Researcher: The target is a DUF6471 domain-containing protein from Acidovorax.

Target sequence: MNSGSDDVNALARDQVRRALTAAKNDKRWGWQEVSELLTELGIDQTPNNLTTKQSRGAFKASDFLLLLRSMGVTQLDLSTLEIPGLAPATRKVEANKKARLTKPG

Starting nanobody, numbered sequentially: QVQLVESGGGLVRTGGSLRLSCAASGSTSGLFFMKWYRQAPGLQREWIATIYRSGSTKYASSVEGRFTGSRENEETVYLYLNNLEPEDTAVYYCEVYILTTAESYWGQGTQVTVSS

Computed backbone of the complex, before any changes:
């Protein structure tokens, strides 16, 4: 029950929240659509349960993946999740990588 | 490939009623919902109703109690517009979402004009 562990988990939960919010907003869906989608996949979750899970960033990983895929999301960019102590693809290195990837020729 | 045809629009006096229909055809396997939107001149498109595959319905507060959506079958829905007011004047659009393609498809819209 140390603050360091809580901080890392909070960053990951925030990434889950942002990913699902972005997918929902791209479709202009509310939680009723998400609830109905899960029902089609055999998963019974009410809109209220989903808003609770969203506020906590606490979806089951399988439900999270199924939702994203069913909304047409095919890629997640994990580079935006910074983990303290992990050697990041730093913004400086990322800028150089983006320049090479987008540079003609 | 999915095609949507809205129909039933027209000119009506304040207090009048219309029935709009939206029919989807083509590759409609996995049809998830059909939604109604409207767009008045100079305004952004506004969501007004959703009819889910489950039979559940939802309405925007601006139309709740006056508009009723119903499902004729998996590919066709109606929107009953009652107690129409001039501010209901708009082009009404239908959207379907197909689970198997994870894409939305839109119709061309049907004009509703409410005169005072």
């Amino acid at each position: 029950m140390n603050s360091g562990s809580d901080d890392v988990n909070a960053l990951a939960r925030d990434q889950v929240r942002r990913a699902l919010t972005a997918a929902k907003n791209d479709k202009r869906w509310g939680w009723q659509e998400v609830s109905e989608l899960l029902t089609e996949l055999g998963i019974d979750q009410t809109p209220n349960n989903l808003t609770t899970k969203q506020s906590r960033g606490a979806f089951k990983a399988s439900d999270f993946l199924l939702l994203l895929r069913s909304m047409g999301v095919t890629q997640l960019d994990l580079s935006t999740l910074e983990i303290p102590g992990l050697a990041p693809a730093t913004r400086k290195v990322e800028a150089n990588k983006k320049a090479r990837l987008t540079k003609p020729g | 490939q999915v095609q949507l045809v809205e129909s039933g629009g027209g000119l009506v006096r304040t207090g009048g009623s219309l029935r709009l229909s939206c029919a989807a055809s083509g590759s409609t396997s996995g049809l998830f919902f059909m939604k109604w939107y409207r767009q008045a001149p100079g305004l952004q498109r506004e969501w007004i109703a959703t009819i889910y595959r489950s039979g559940s319905t939802k309405y925007a507060s601006s139309v709740e109690g006056r508009f009723t959506g119903s499902r004729e079958n998996e590919e066709t829905v109606y929107l009953y517009l009652n107690n129409l007011e001039p501010e209901d004047t708009a082009v009404y659009y239908c959207e379907v979402y197909i689970l198997t393609t994870a894409e939305s498809y839109w119709g061309q819209g049907t004009q509703v004009t409410v005169s005072s």

Modeller: All structures and binding effects here are computed predictions, not measurements.

Researcher: The binder's Y52, in CDR2, lies against target Q32, E33 and E36 and hydrogen-bonds to E33. Is Y52R tolerated without loss of affinity?

Modeller: No, predicted affinity is lost, and no reliable pose emerges. Arginine complements the glutamates' charge, but the ring's packing probably matters more. The starting sequence remains the working design.

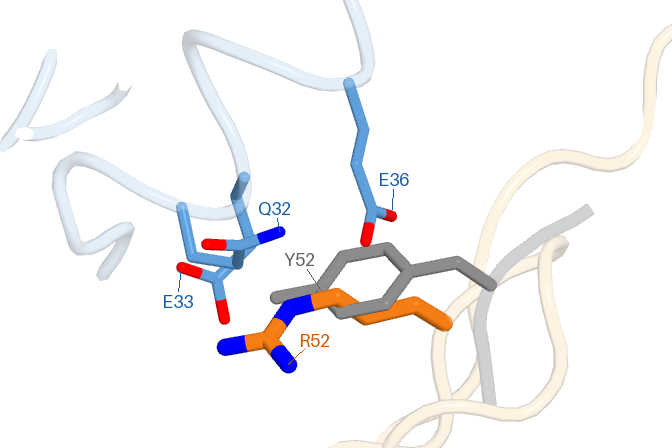
Y52R beside target Q32, E33 and E36, with the old side chain gray, the new one orange and target residues blue. Each close-up shows one of several predicted models, with close polar atoms joined by dashes; the text counts only contacts that most of the models share.

Researcher: In CDR1, F32 touches target W29, E36, L37 and E40, while F33 touches W29 and E33. Would F32L with F33Y make a stronger or weaker binder?

Modeller: Neither; predicted binding is comparable, so the pair is not kept. L32 retains the same partners, and Y33 adds a hydrogen bond to target W29. Binder L99 shifts from target E40 to S70.

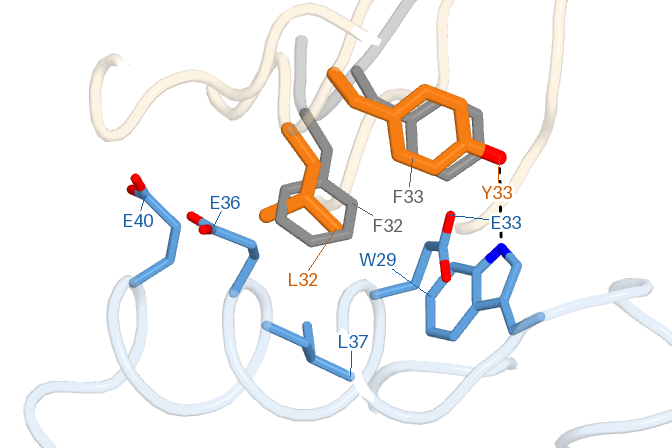
F32L and F33Y with target W29, E33, E36, L37 and E40.

Researcher: Binder S54 hydrogen-bonds to target E36, and L99 in CDR3 meets target L37 and E40. Do S54T and L99Y, with Y52G removing that ring, improve affinity?

Modeller: No, predicted affinity drops, and the variant is discarded. Its placement is uncertain. Lost ring packing is a plausible cause, but any of the mutations could contribute.

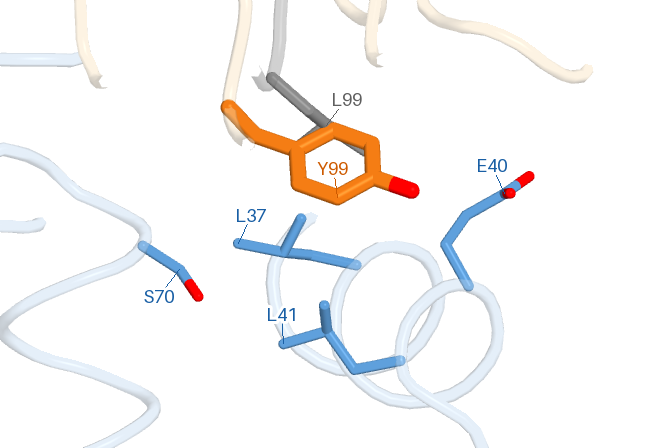
L99Y with target L37, E40, L41 and S70.

Researcher: In CDR2, T57 has no lasting target contact, and K58 only grazes target Q32. Is binding diminished with T57E and K58D?

Modeller: No, it is predicted to be enhanced, and both enter the working design. Neither gains a contact, while binder Y52 loses its hydrogen bond and L99 leaves target E40. The contacts don't explain the gain.

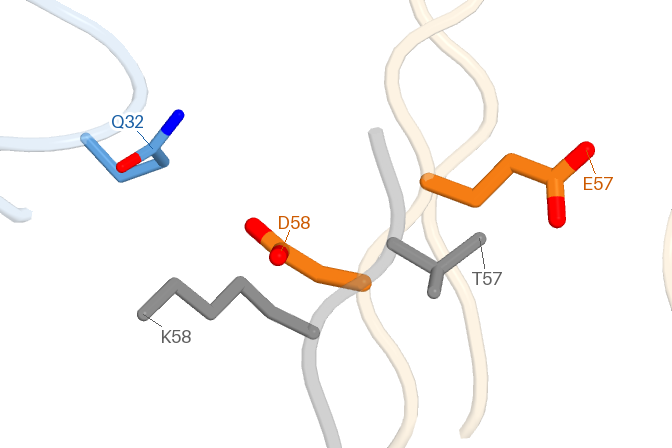
T57E and K58D with target Q32.

Researcher: Binder S56 hydrogen-bonds to target E36, which the F32 and Y52 rings also touch. Would F32L, Y52F and S56R together leave binding unaffected?

Modeller: Yes, essentially unaffected in the prediction, so the working design stands. F52 keeps tyrosine's packing, R56 trades target E36 for Q32, and L32 loses target W29 and E40. Gains and losses may cancel.

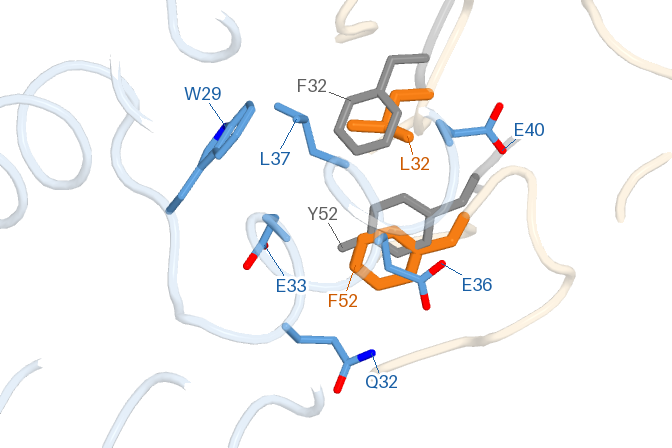
F32L and Y52F with target W29, Q32, E33, E36, L37 and E40.

Researcher: Is Y52L, replacing the ring over target Q32, E33 and E36, tolerated without loss of affinity?

Modeller: No, predicted affinity falls sharply, so Y52 stays. The variant finds no convincing pose. Hydrophobicity alone seems insufficient; a flat ring probably covers these helical side chains better than branched leucine.

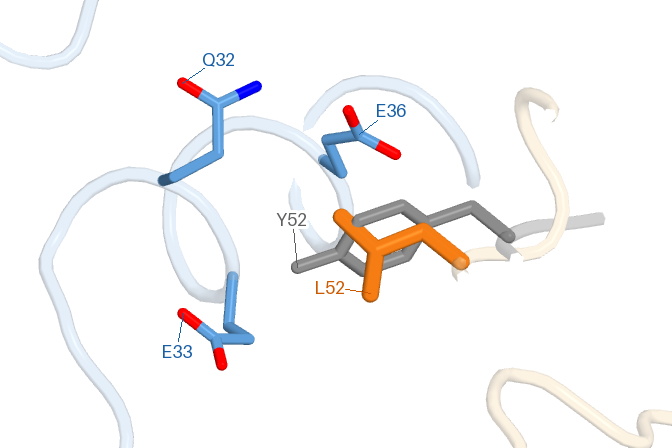
Y52L with target Q32, E33 and E36.

Researcher: Binder R53 forms a salt bridge with target E40, and L99 rests on target L37. Would R53Y with L99Y bind more strongly or weakly?

Modeller: Much more weakly, by prediction, and neither is kept. There is no dependable pose to inspect, but tyrosine cannot form the salt bridge and may be too bulky at 99.

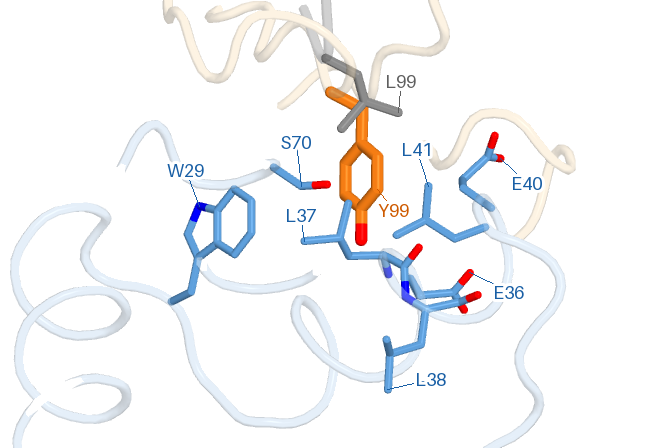
L99Y, overlaid on the earlier design's pose, near target L37, E40, L41 and S70.

Researcher: Binder F33 leans on target W29, and L99 on target L37. Do F33M and L99I improve affinity?

Modeller: No, predicted affinity is steady, and the working design is unchanged. Both contacts persist, with M33 also reaching target E33 and I99 reaching target E40. These nonpolar replacements appear to do much the same job.

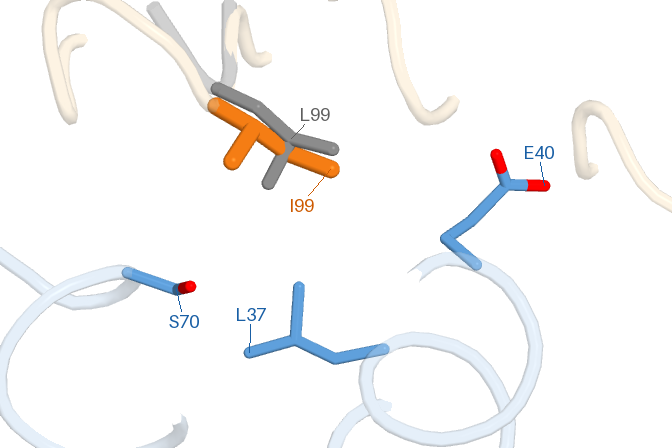
L99I with target L37, E40 and S70.

Researcher: Is binding diminished when F33S takes the ring away from target W29?

Modeller: Yes, modelled binding is diminished, so F33 stays. Serine hydrogen-bonds to target E33 but loses W29. An added polar contact apparently cannot replace nonpolar packing against tryptophan.

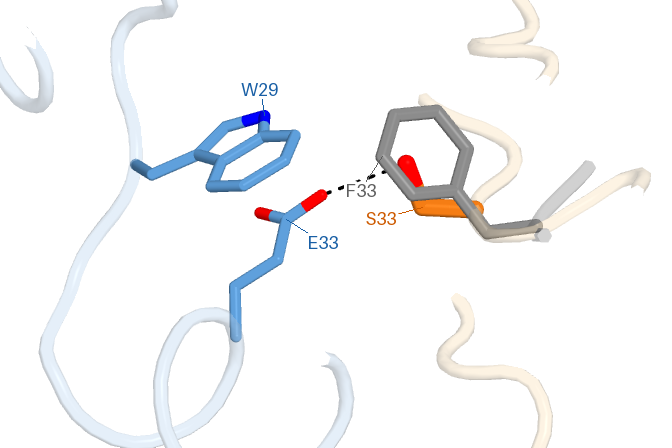
F33S with target W29 and E33.

Researcher: Is it true that S56R alone, replacing the serine bonded to target E36, would leave binding unaffected?

Modeller: No, predicted binding rises, and R56 joins the working design. It hydrogen-bonds to target Q32 and lies along Q32 and E36, while binder L99 regains target E40. Arginine's reach and positive charge probably suit this acidic surface.

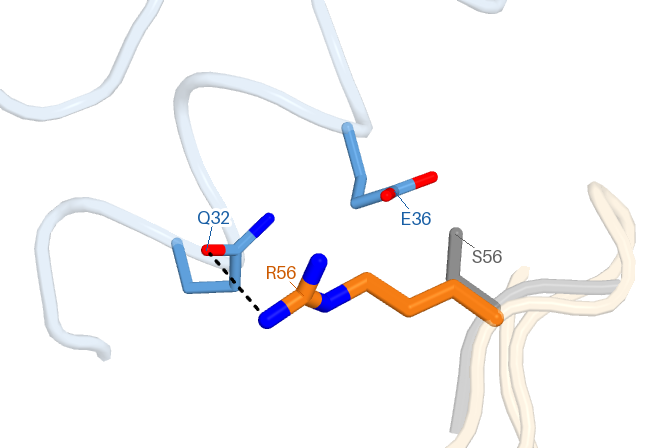
S56R with target Q32 and E36.

Researcher: Binder F33 meets target W29, Y52 covers target Q32, E33 and E36, and R53 pairs with target E40. Are F33M, Y52R and R53H tolerated together?

Modeller: No, much of the predicted affinity is lost, and none is kept. The pose is unresolved. Y52R was already unfavorable alone, and mostly neutral histidine would probably forfeit the salt bridge.

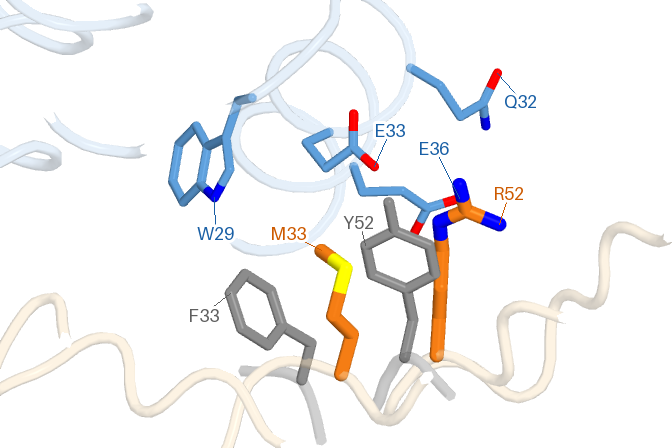
Y52R and F33M with target W29, Q32, E33 and E36.

Researcher: Binder T28 and I98 make no stable target contact, whereas F32 spans target W29, E36, L37 and E40. Would T28V, F32L and I98L give a stronger or weaker binder?

Modeller: Weaker in the prediction, so the working design stands. V28 and L98 stay out of contact, L32 loses target W29, and R56 loses its hydrogen bond and its contact with target E36. The loops may shift, but no single mutation can be blamed.

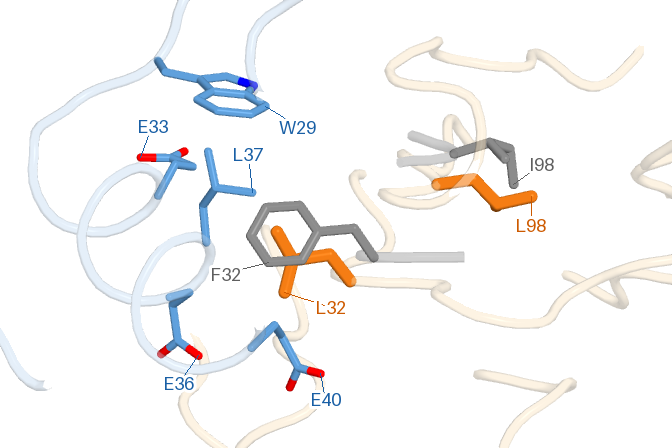
F32L and I98L with target W29, E33, E36, L37 and E40.

Researcher: Binder F32, F33 and Y97 all touch target W29, and Y97 also meets target K27 and hydrogen-bonds to the S70 backbone. Do F32I, F33W and Y97E improve affinity?

Modeller: No, computed affinity drops steeply, and the variant is set aside. It has no well-defined pose. Changing all these neighbors of W29, one to a charged residue, probably disrupts their nonpolar cluster.

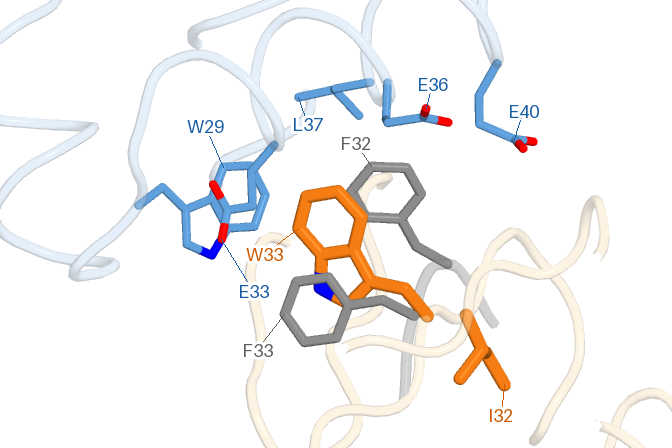
F32I and F33W, overlaid on the earlier design's pose, with target W29, E33, E36, L37 and E40.

Researcher: In CDR3, the A102 backbone hydrogen-bonds to target K27. Is binding diminished by A102V plus F32Y, which alters the ring against target W29 and L37?

Modeller: Yes, predicted binding is greatly diminished, and neither is kept. Y32 disengages, V102 meets target G72 instead of K27, and binder R53 loses its salt bridge. The added hydroxyl, the larger valine or both may displace the binder.

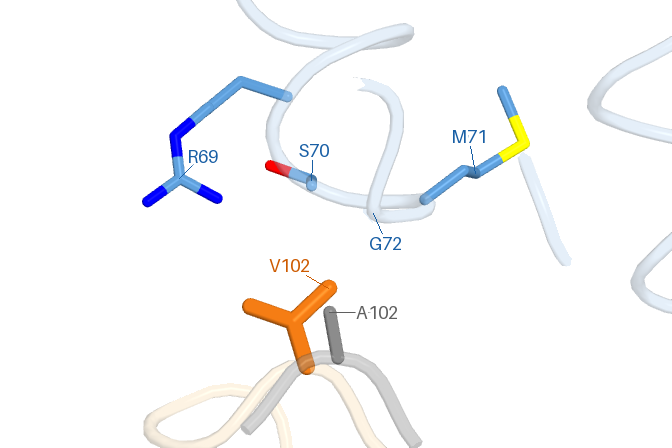
A102V with target R69, S70, M71 and G72.

Researcher: Binder F32 and L99 share target L37 and E40, and Y52 covers target Q32, E33 and E36. Would F32L, Y52F and L99I leave binding unaffected?

Modeller: No, predicted binding rises, making this the working design. F52 and I99 keep those partners and L32 touches target W29, E36 and L37, while R56 retains only its packing against target Q32. The contacts don't explain the gain. Only L99I separates this from the earlier F32L, Y52F, S56R variant, suggesting that isoleucine helps here, though it brought no gain alongside F33M.

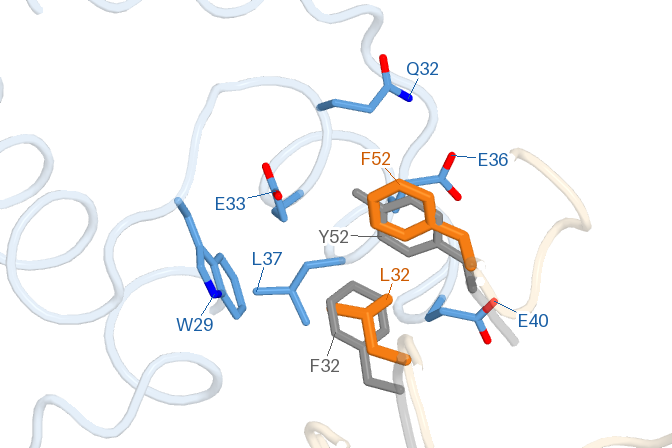
F32L and Y52F with target W29, Q32, E33, E36, L37 and E40.

Researcher: Binder F33 now touches target W29 and E33, and A102 still bonds to target K27. Are F33M and A102V tolerated without loss of affinity?

Modeller: No, predicted affinity is lost, so both are dropped. M33 keeps its partners, but V102 exchanges the K27 bond for contact with target S70 and M71, and L32 leaves target W29. Since F33M appeared in a neutral variant, valine is the likelier cause.

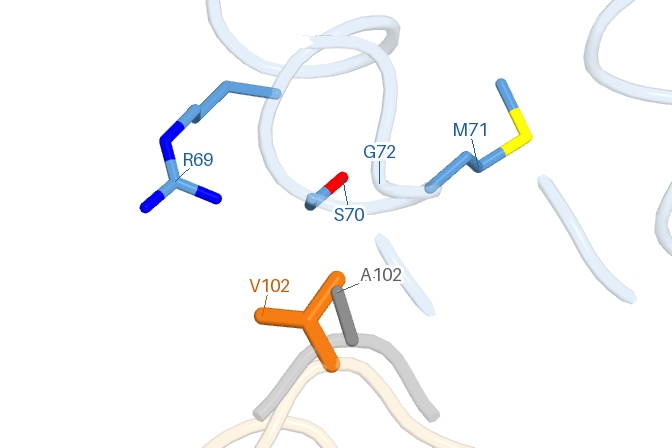
A102V with target R69, S70, M71 and G72.

Researcher: Would F52H, over target Q32, E33 and E36, plus A102W, at the bond to target K27, give a stronger or weaker binder?

Modeller: Far weaker, by prediction, and neither is kept. H52 holds its partners and adds a hydrogen bond to target E36. W102 loses K27 for target R69 and S70, and L32 loses target W29 and E36. Bulk at 102 may shift the binder, though histidine could also contribute.

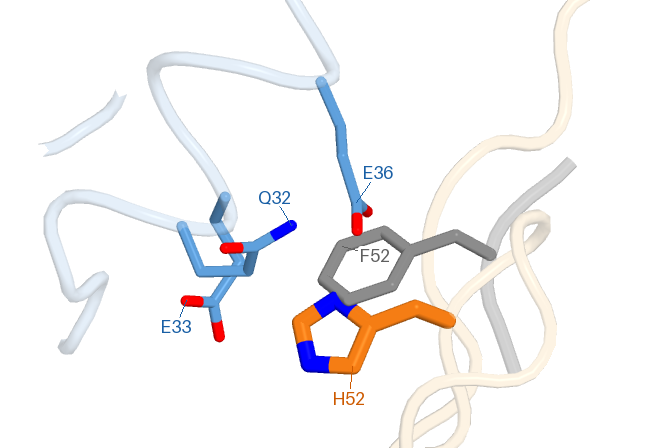
F52H with target Q32, E33 and E36.

Researcher: Which design is best overall?

Modeller: The one carrying F32L, Y52F, S56R, T57E, K58D and L99I. It is predicted to bind far better than the start, with moderate confidence in its interface.

Final sequence: QVQLVESGGGLVRTGGSLRLSCAASGSTSGLLFMKWYRQAPGLQREWIATIFRSGREDYASSVEGRFTGSRENEETVYLYLNNLEPEDTAVYYCEVYIITTAESYWGQGTQVTVSS

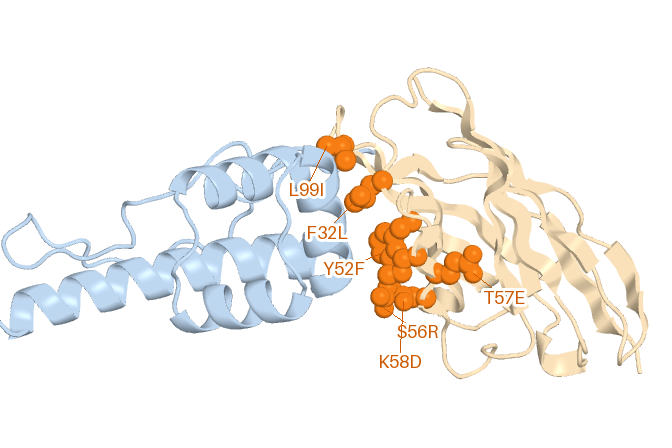
The final complex, with the target pale blue, the binder pale orange and side chains that differ from the start as orange spheres.

Researcher: What does this target want from a binder?

Modeller: The predictions favor nonpolar packing around target W29 and L37: leucine or phenylalanine at binder position 32, phenylalanine or a similar large side chain at 33, tyrosine at 97 and isoleucine at 99. At 52, they favor phenylalanine or tyrosine across target Q32, E33 and E36.

Around that core, the best design pairs binder K35 with target E33, R53 with target E40, S54 with target E36, and R56 with target Q32. Of these, only R56 is tested alone. A small alanine at 102 appears to preserve the backbone bond to target K27, and binder E57 and D58 are favored together for unclear reasons.

The predictions argue against arginine or leucine at 52 and serine at 33. Less directly, from combined mutations, they disfavor tyrosine at 32 or 99, larger residues at 102, and replacing R53 or Y97. An extra hydrogen bond is no assurance of better predicted binding, especially when packing is lost with it.